How does a small helical protein hold on to a surface that mixes greasy strand residues, charged side chains and a loop rich in glycine and serine? It has to cover the hydrophobic parts while finding partners for the polar groups around them. That is the problem posed by this site on an MBL fold metallo-hydrolase from Burkholderiales, whose sequence here may represent just one domain.

The target sequence: MSIILTQHARIISPLSYGVPGGQTLSIPSGPCLVERGADDSINIIWGDSGQSSTVLTLKGVKAARDAGQLVLLD

The starting design, a 74-residue minibinder: GLANLSRAERRRMMRRKLLMLLMNAEDAILAGMLDGDDERFRSIRREIREAGLDFLNAEADAVEAAYRARRRQQ

Modelled complex:
């Protein structure tokens, strides 16, 4: 059984991410959730009802936080 | 769309949804942009109860209290 740590967060400026096939998409600014899985993957959840999600690397999340693009709220 | 998920996954997805709904409501309150607030809170409360996530009622109480306080200032 894995323990999921969920944190409230905010995207300050749109955050780019890649999807299979090489396309680059963007997470819009606004509230989001950051969930850490047991495998060091980081899930970002967003959308009016949490309907959107993607997986980012720990390095990518750290870079976004260092740049002030992603702020953890709790 | 939760029919194809395990019970644990369905609960996790509903938790994500309800947390995002509450954070988006709080943002709208702070921006002064909330319309139809009573219906939004009623819907969120219903979903919390139906999903068996009653521990989220404390967070919903806090957001609704902030809404009432903001309206008194306007």
């Amino acid at each position: 059984m894995s323990i999921i740590l969920t944190q409230h967060a905010r995207i300050i400026s749109p955050l780019s991410y890649g999807v299979p096939g090489g396309q680059t998409l963007s997470i819009p600014s606004g509230p989001c959730l950051v969930e850490r899985g047991a495998d060091d993957s980081i899930n970002i959840i967003w959308g009016d009802s949490g309907q959107s999600s993607t997986v980012l690397t720990l390095k990518g999340v750290k870079a976004a936080r260092d740049a002030g693009q992603l702020v953890l709220l709790d | 769309g939760l029919a194809n998920l395990s019970r644990a996954e369905r609960r996790r997805m509903m938790r994500r949804k309800l947390l995002m709904l509450l954070m988006n409501a709080e943002d709208a309150i702070l921006a002064g942009m909330l319309d139809g607030d009573d219906e939004r809170f009623r819907s969120i409360r219903r979903e919390i109860r139906e999903a068996g996530l009653d521990f989220l009622n404390a967070e919903a109480d806090a957001v609704e209290a902030a809404y009432r306080a903001r309206r008194r200032q306007q």

All structures and binding effects here are computed rather than measured, so however plausible, they remain predictions.

At the start, the binder's first helix makes most of the contacts. Its Leu19, Met20 and Met23 lie against the target's Leu33, and both methionines also reach Pro31 and Cys32. The binder's Arg16 and Asp27 form salt bridges with the target's Glu35 and Arg10, respectively. Each step makes a substitution in the template, meaning the best design so far, and is judged against it.

Step 1 changes arginine 49 to tyrosine, and this binder should bind less avidly than the template. Arg49, in the binder's second helix, has no steady contact with the target, yet the variant cannot be placed reliably. The contacts do not explain the loss.

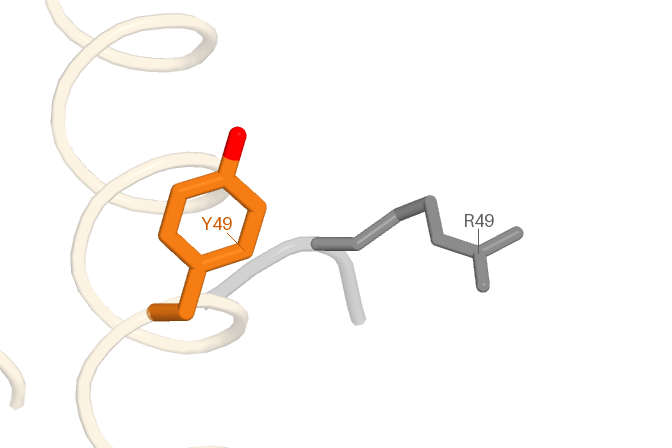
Arginine 49 to tyrosine, overlaid on the template's pose, with the old side chain gray and the new one orange; target residues, blue in these close-ups, are too distant to appear. These views use one predicted model apiece and draw its polar contacts as dashes; some don't hold up in repeat predictions, and the text doesn't count them.

In step 2, following the change of arginine 15 to tyrosine, the modelled complex shows greatly impaired binding. Arg15, in the first helix, hydrogen bonds to the target's Thr6, whereas the tyrosine variant has no dependable binding position. A rigid ring may be a poor replacement for a flexible, charged side chain here.

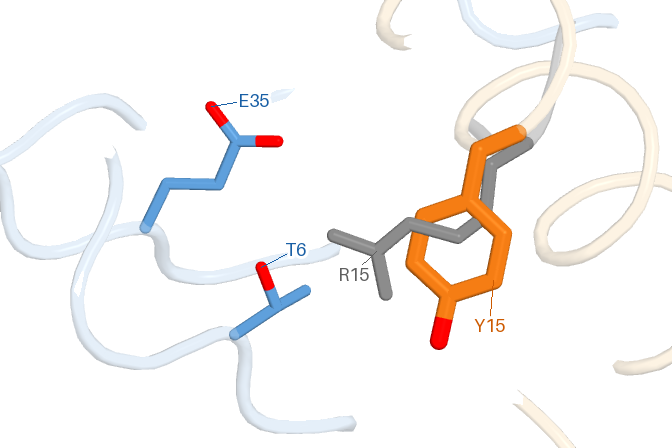
Arginine 15 to tyrosine, with the target's Thr6 and Glu35.

Step 3, lysine 17 to glutamine, is predicted to yield a much looser binder. Lys17, also in the first helix, rests against Ser49 in the target's loop. With glutamine, the binder's placement becomes uncertain. Glutamine is polar but shorter and neutral, so either reach or charge could be what is missing.

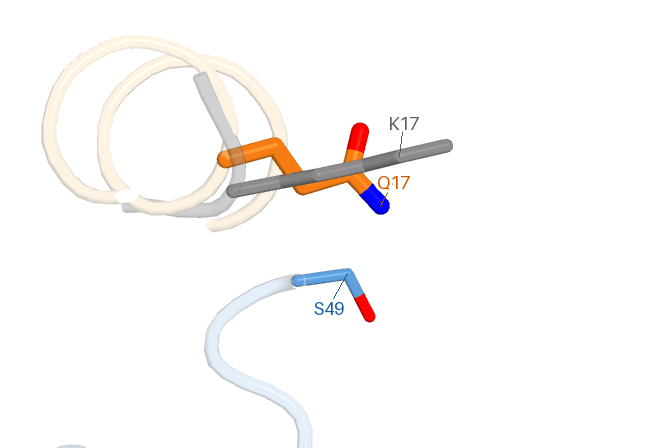
Lysine 17 to glutamine, with the target's Ser49.

The leucine 19 to histidine variant of step 4 loses predicted affinity. Like leucine, histidine touches the target's Leu33, and it adds a hydrogen bond to the target's His8. That bond apparently does not repay the cost of putting a polar ring against a hydrophobic neighbor.

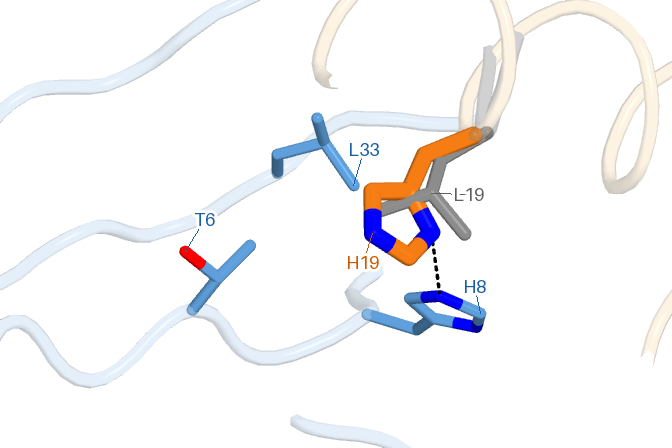
Leucine 19 to histidine, with the target's Thr6, His8 and Leu33.

In step 5, leucine 21 to lysine is roughly binding-neutral in the model. Leu21, in the first helix, leans on the target's Ser49, while lysine only grazes Asp48 and Ser49. The binder's Met23 also loses touch with the target's Cys32. Neither change seems to cost much, and the template keeps leucine.

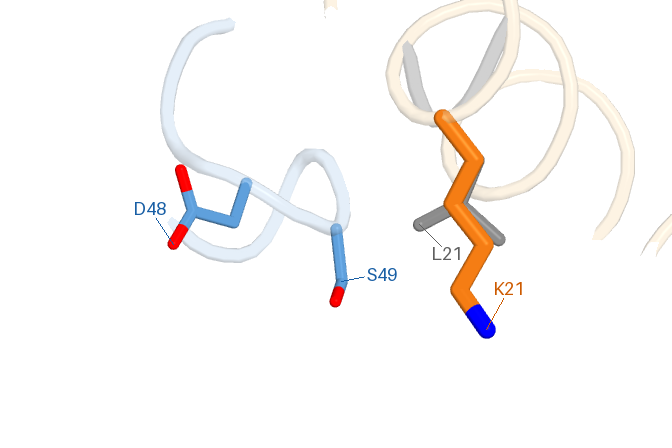
Leucine 21 to lysine, with the target's Asp48 and Ser49.

Step 6 changes glutamate 59 to tyrosine, giving a binder that should bind far less avidly. Glu59 reaches from the third helix to hydrogen bond with the target's His8, and with tyrosine no convincing arrangement emerges. A carboxylate probably suits that histidine better than a bulky, neutral ring does.

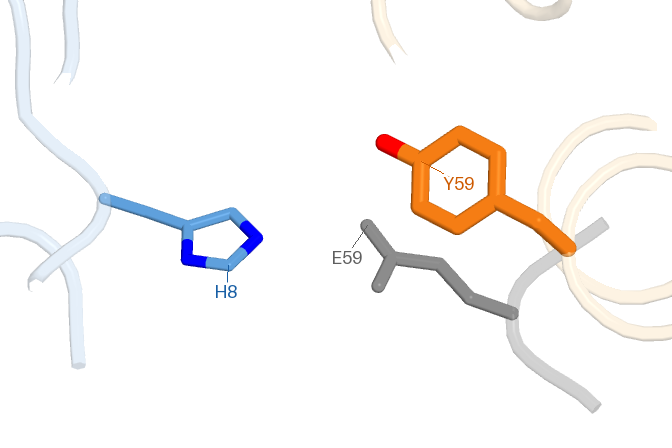
Glutamate 59 to tyrosine, overlaid on the template's pose, with the target's His8.

After step 7, phenylalanine 55 to aspartate, the complex shows improved predicted binding. Neither residue at this third-helix position contacts the target steadily, and the binder's Arg15 even loses its hydrogen bond to the target's Thr6. The gain may be indirect, perhaps through how the helices settle. Asp55 joins the template.

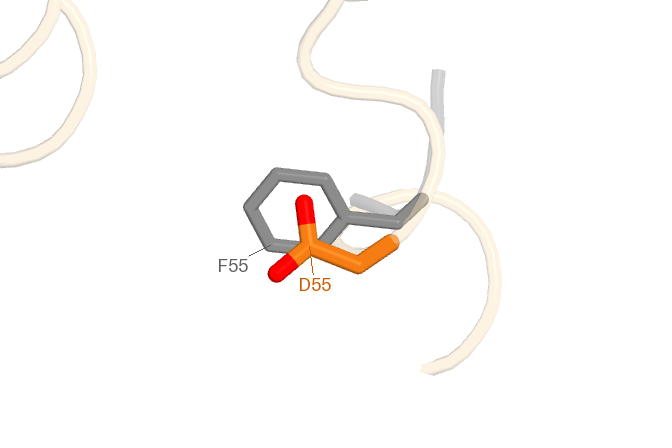
Phenylalanine 55 to aspartate, with no target residue near enough to show.

Step 8 applies leucine 19 to histidine to this new template and is expected to yield a looser binder. His19 again touches the target's Leu33 and hydrogen bonds to His8. The binder's Arg15 regains its bond to Thr6, while its Leu21 slips off Ser49. Added hydrogen bonds evidently need not mean a better interface.

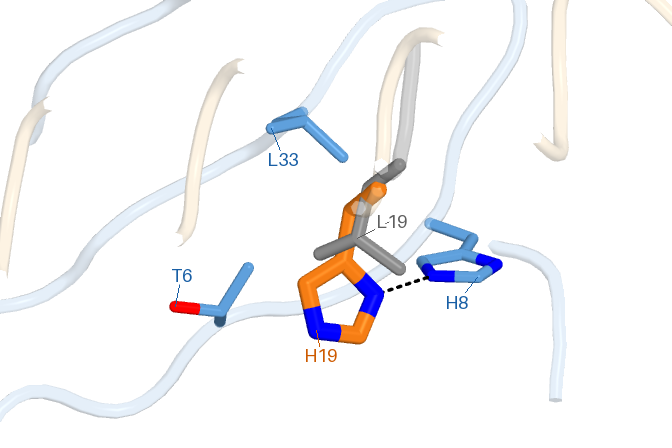
Leucine 19 to histidine in the Asp55 template, with the target's Thr6, His8 and Leu33.

The alanine 62 to valine variant in step 9 keeps about the same computed affinity. Neither side chain makes lasting contact with the target from this spot in the third helix, which seems to tolerate the extra bulk. Alanine stays.

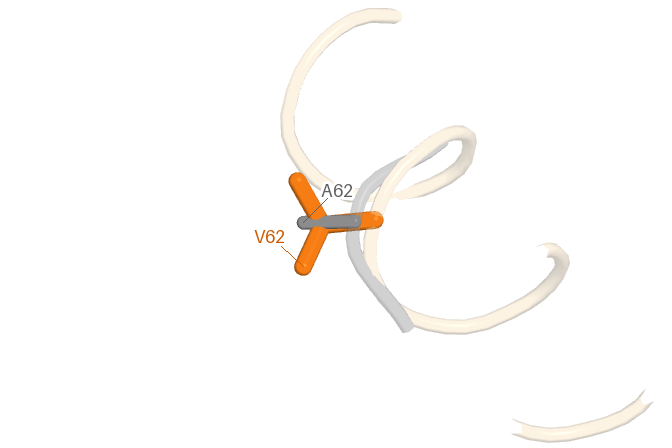
Alanine 62 to valine, with no target residue close by.

In step 10, glutamate 39 to proline is predicted to hinder binding. Neither residue engages the target steadily, so the cause may lie within the binder. Proline restricts the backbone and lacks an amide hydrogen, which could disturb the second helix.

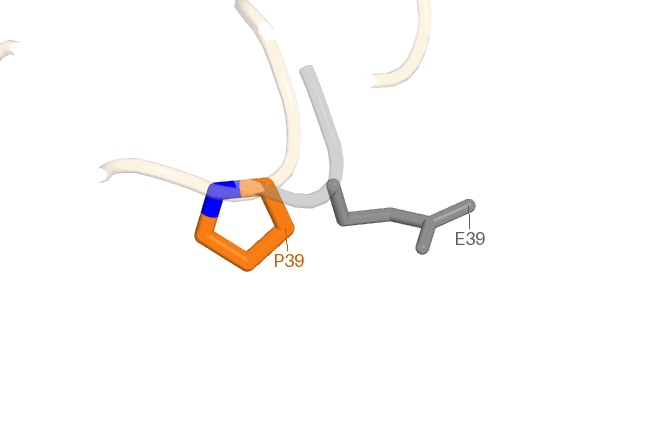
Glutamate 39 to proline, with no target residue in range.

Step 11 changes aspartate 37 to asparagine, and the result should bind more avidly than the template. This second-helix substitution removes a negative charge while preserving size. Neither residue has a steady target contact, so the interface offers no direct explanation. Asn37 is carried forward alongside Asp55.

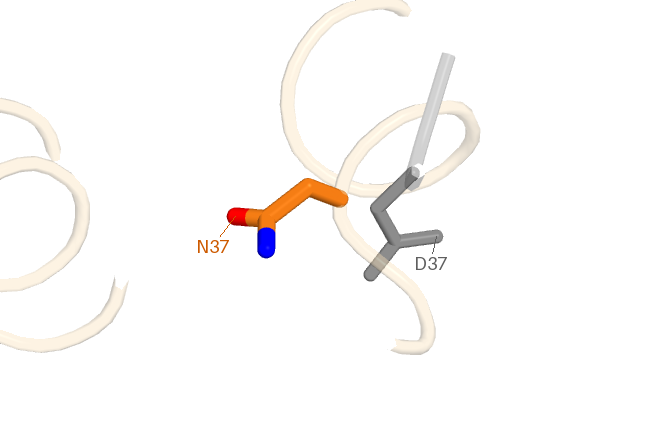
Aspartate 37 to asparagine, with no target residue near enough to draw.

Following lysine 17 to glutamine in step 12, now on the updated template, the modelled complex shows severely impaired binding. This time glutamine can be seen resting on the target's Ser49, as lysine does, though the binder's Met23 loses Cys32. That same contact disappears harmlessly in step 5, so lysine's charge is a likelier explanation.

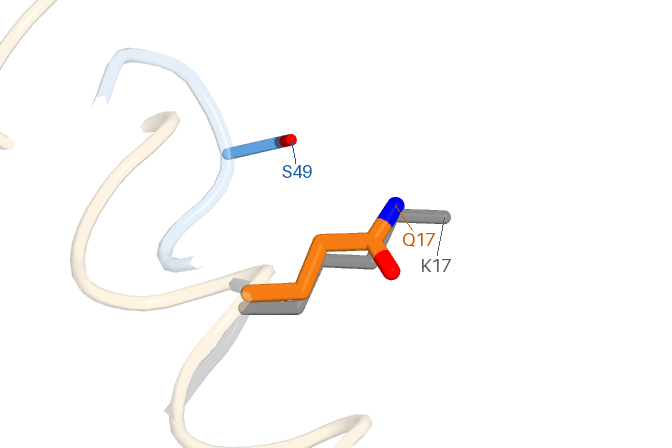
Lysine 17 to glutamine in the Asn37 and Asp55 template, with the target's Ser49.

Step 13, arginine 12 to tyrosine, yields a far looser binder by prediction. In the template, Arg12 lies against the target's Ile4 from the first helix. Tyrosine might seem a natural partner for isoleucine, but the variant finds no trustworthy fit. Arginine's flexibility or charge may matter more than added hydrophobic surface.

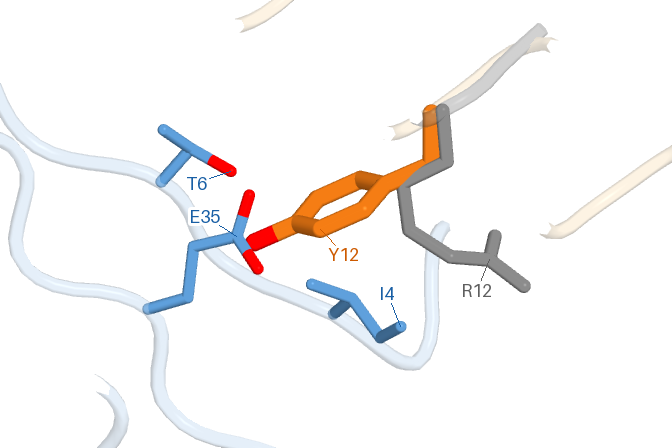
Arginine 12 to tyrosine, overlaid on the template's pose, with the target's Ile4, Thr6 and Glu35.

The arginine 16 to lysine variant of step 14 loses a great deal of predicted affinity. Lysine retains the salt bridge to the target's Glu35 and the contact with Leu33, but misses Ile45. Elsewhere, the binder's Leu19 gains contact with His8, while Glu59 lets go of His8 and Met23 of Cys32. Charge alone seems insufficient: arginine's longer reach and flat guanidinium group may help seat the whole binder.

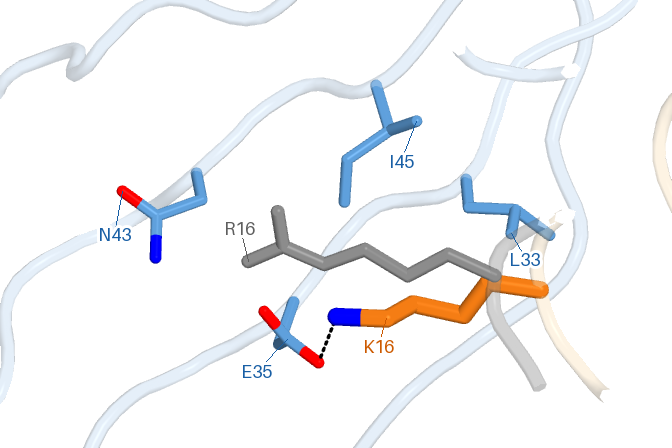
Arginine 16 to lysine, with the target's Leu33, Glu35, Asn43 and Ile45.

In step 15, leucine 19 to tyrosine is expected to hinder binding severely. Tyrosine still touches the target's Leu33, but the binder's Glu59 loses both its hydrogen bond and its close contact with His8. Taken with the histidine results, this suggests that a polar ring fits here less well than a compact aliphatic side chain.

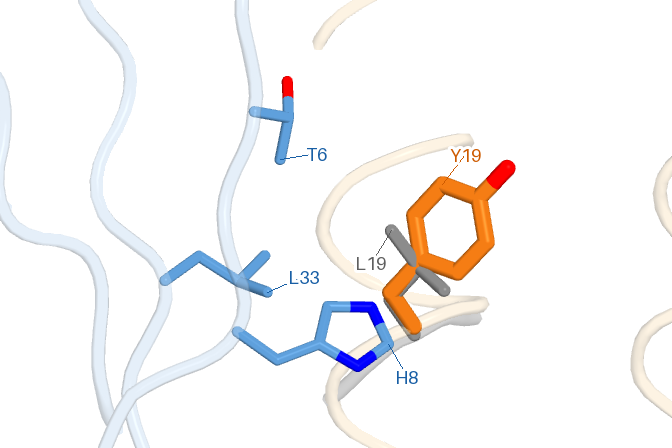
Leucine 19 to tyrosine, with the target's Thr6, His8 and Leu33.

Step 16 changes leucine 21 to valine, and this binder should bind more avidly. Valine sits against the target's Ser49 just as leucine does, so the contacts leave the gain unexplained. Since long, flexible lysine makes little difference here, a shorter side chain may simply nestle beside the loop more easily. Val21 enters the template.

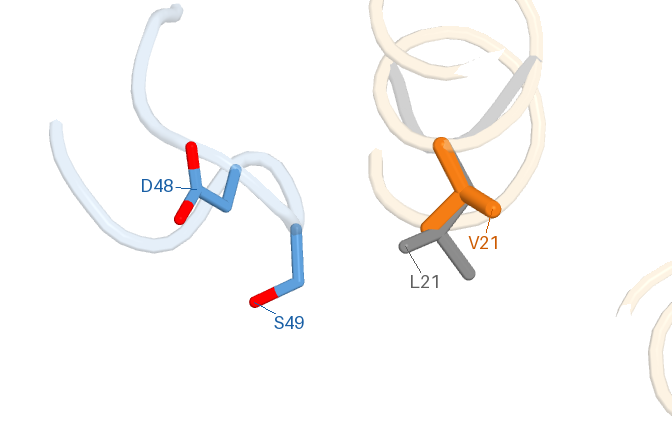
Leucine 21 to valine, with the target's Asp48 and Ser49.

Following leucine 19 to histidine in step 17, with Val21 in place, the complex shows impaired predicted binding. His19 touches the target's Leu33 and bonds to His8, and the binder's Arg15 recovers its bond to Thr6. However, Glu59 loses its hydrogen bond to His8, and Met20 and Val21 both leave Ser49. Histidine may be competing with Glu59 in this background, though it also fares worse where that bond survives.

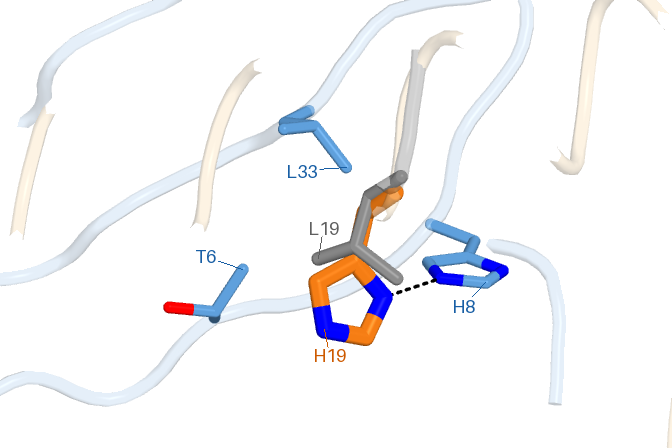
Leucine 19 to histidine in the Val21 template, with the target's Thr6, His8 and Leu33.

Step 18, lysine 17 to aspartate, is predicted to yield a much looser binder. Lysine's contact with the target's Ser49 gives way to a complex that cannot be modelled with assurance. Aspartate reverses the charge near a loop that carries Asp48. Together with glutamine's showing, this suggests that the loop prefers a long, positive neighbor, although no salt bridge is seen.

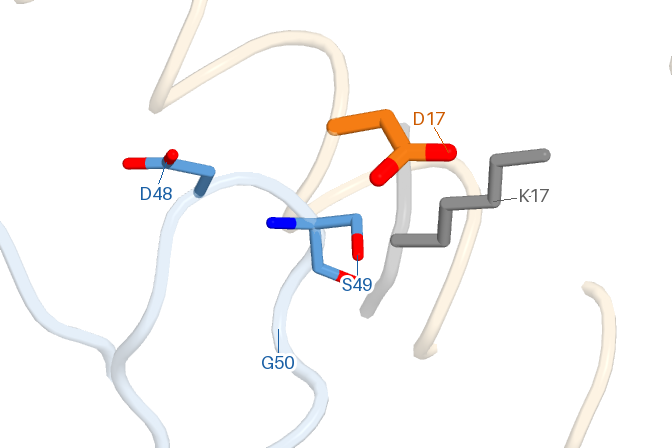
Lysine 17 to aspartate, overlaid on the template's pose, with the target's Asp48, Ser49 and Gly50.

The best design overall is the one from step 16, combining phenylalanine 55 to aspartate, aspartate 37 to asparagine and leucine 21 to valine. It is predicted to bind far better than the start, with a confidently modelled interface.

Its sequence: GLANLSRAERRRMMRRKLLMVLMNAEDAILAGMLDGNDERFRSIRREIREAGLDDLNAEADAVEAAYRARRRQQ

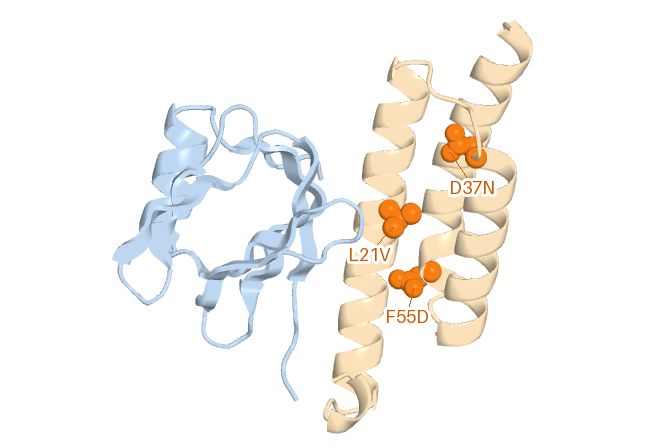
The final complex, with the target pale blue, the binder pale orange and the side chains that differ from the start as orange spheres.

So what does this target want? The predictions favor a helix that covers its Leu33 and neighboring residues with aliphatic side chains: leucine at binder position 19, and methionines at 20 and 23. Around these, the binder's Arg16 pairs with Glu35 while reaching Ile45, and its Glu59 hydrogen bonds to His8. Its Asp27 pairs with Arg10, and its Asn24 bonds to the backbone of Gly47 and Asp48. Positions 20, 23, 24 and 27 are never varied, so their case rests on modelled contacts alone.

Beside the target's Ser49, the predictions favor lysine at binder position 17 and a small valine at 21. Away from the interface, they favor Asn37 and Asp55, for reasons that remain unclear. They disfavor histidine or tyrosine at 19, glutamine or aspartate at 17, lysine at 16, proline at 39, and tyrosine in place of Arg12, Arg15, Arg49 or Glu59. Here, keeping a charge or adding a hydrogen bond appears to be no guarantee unless the side chain also fits its surroundings.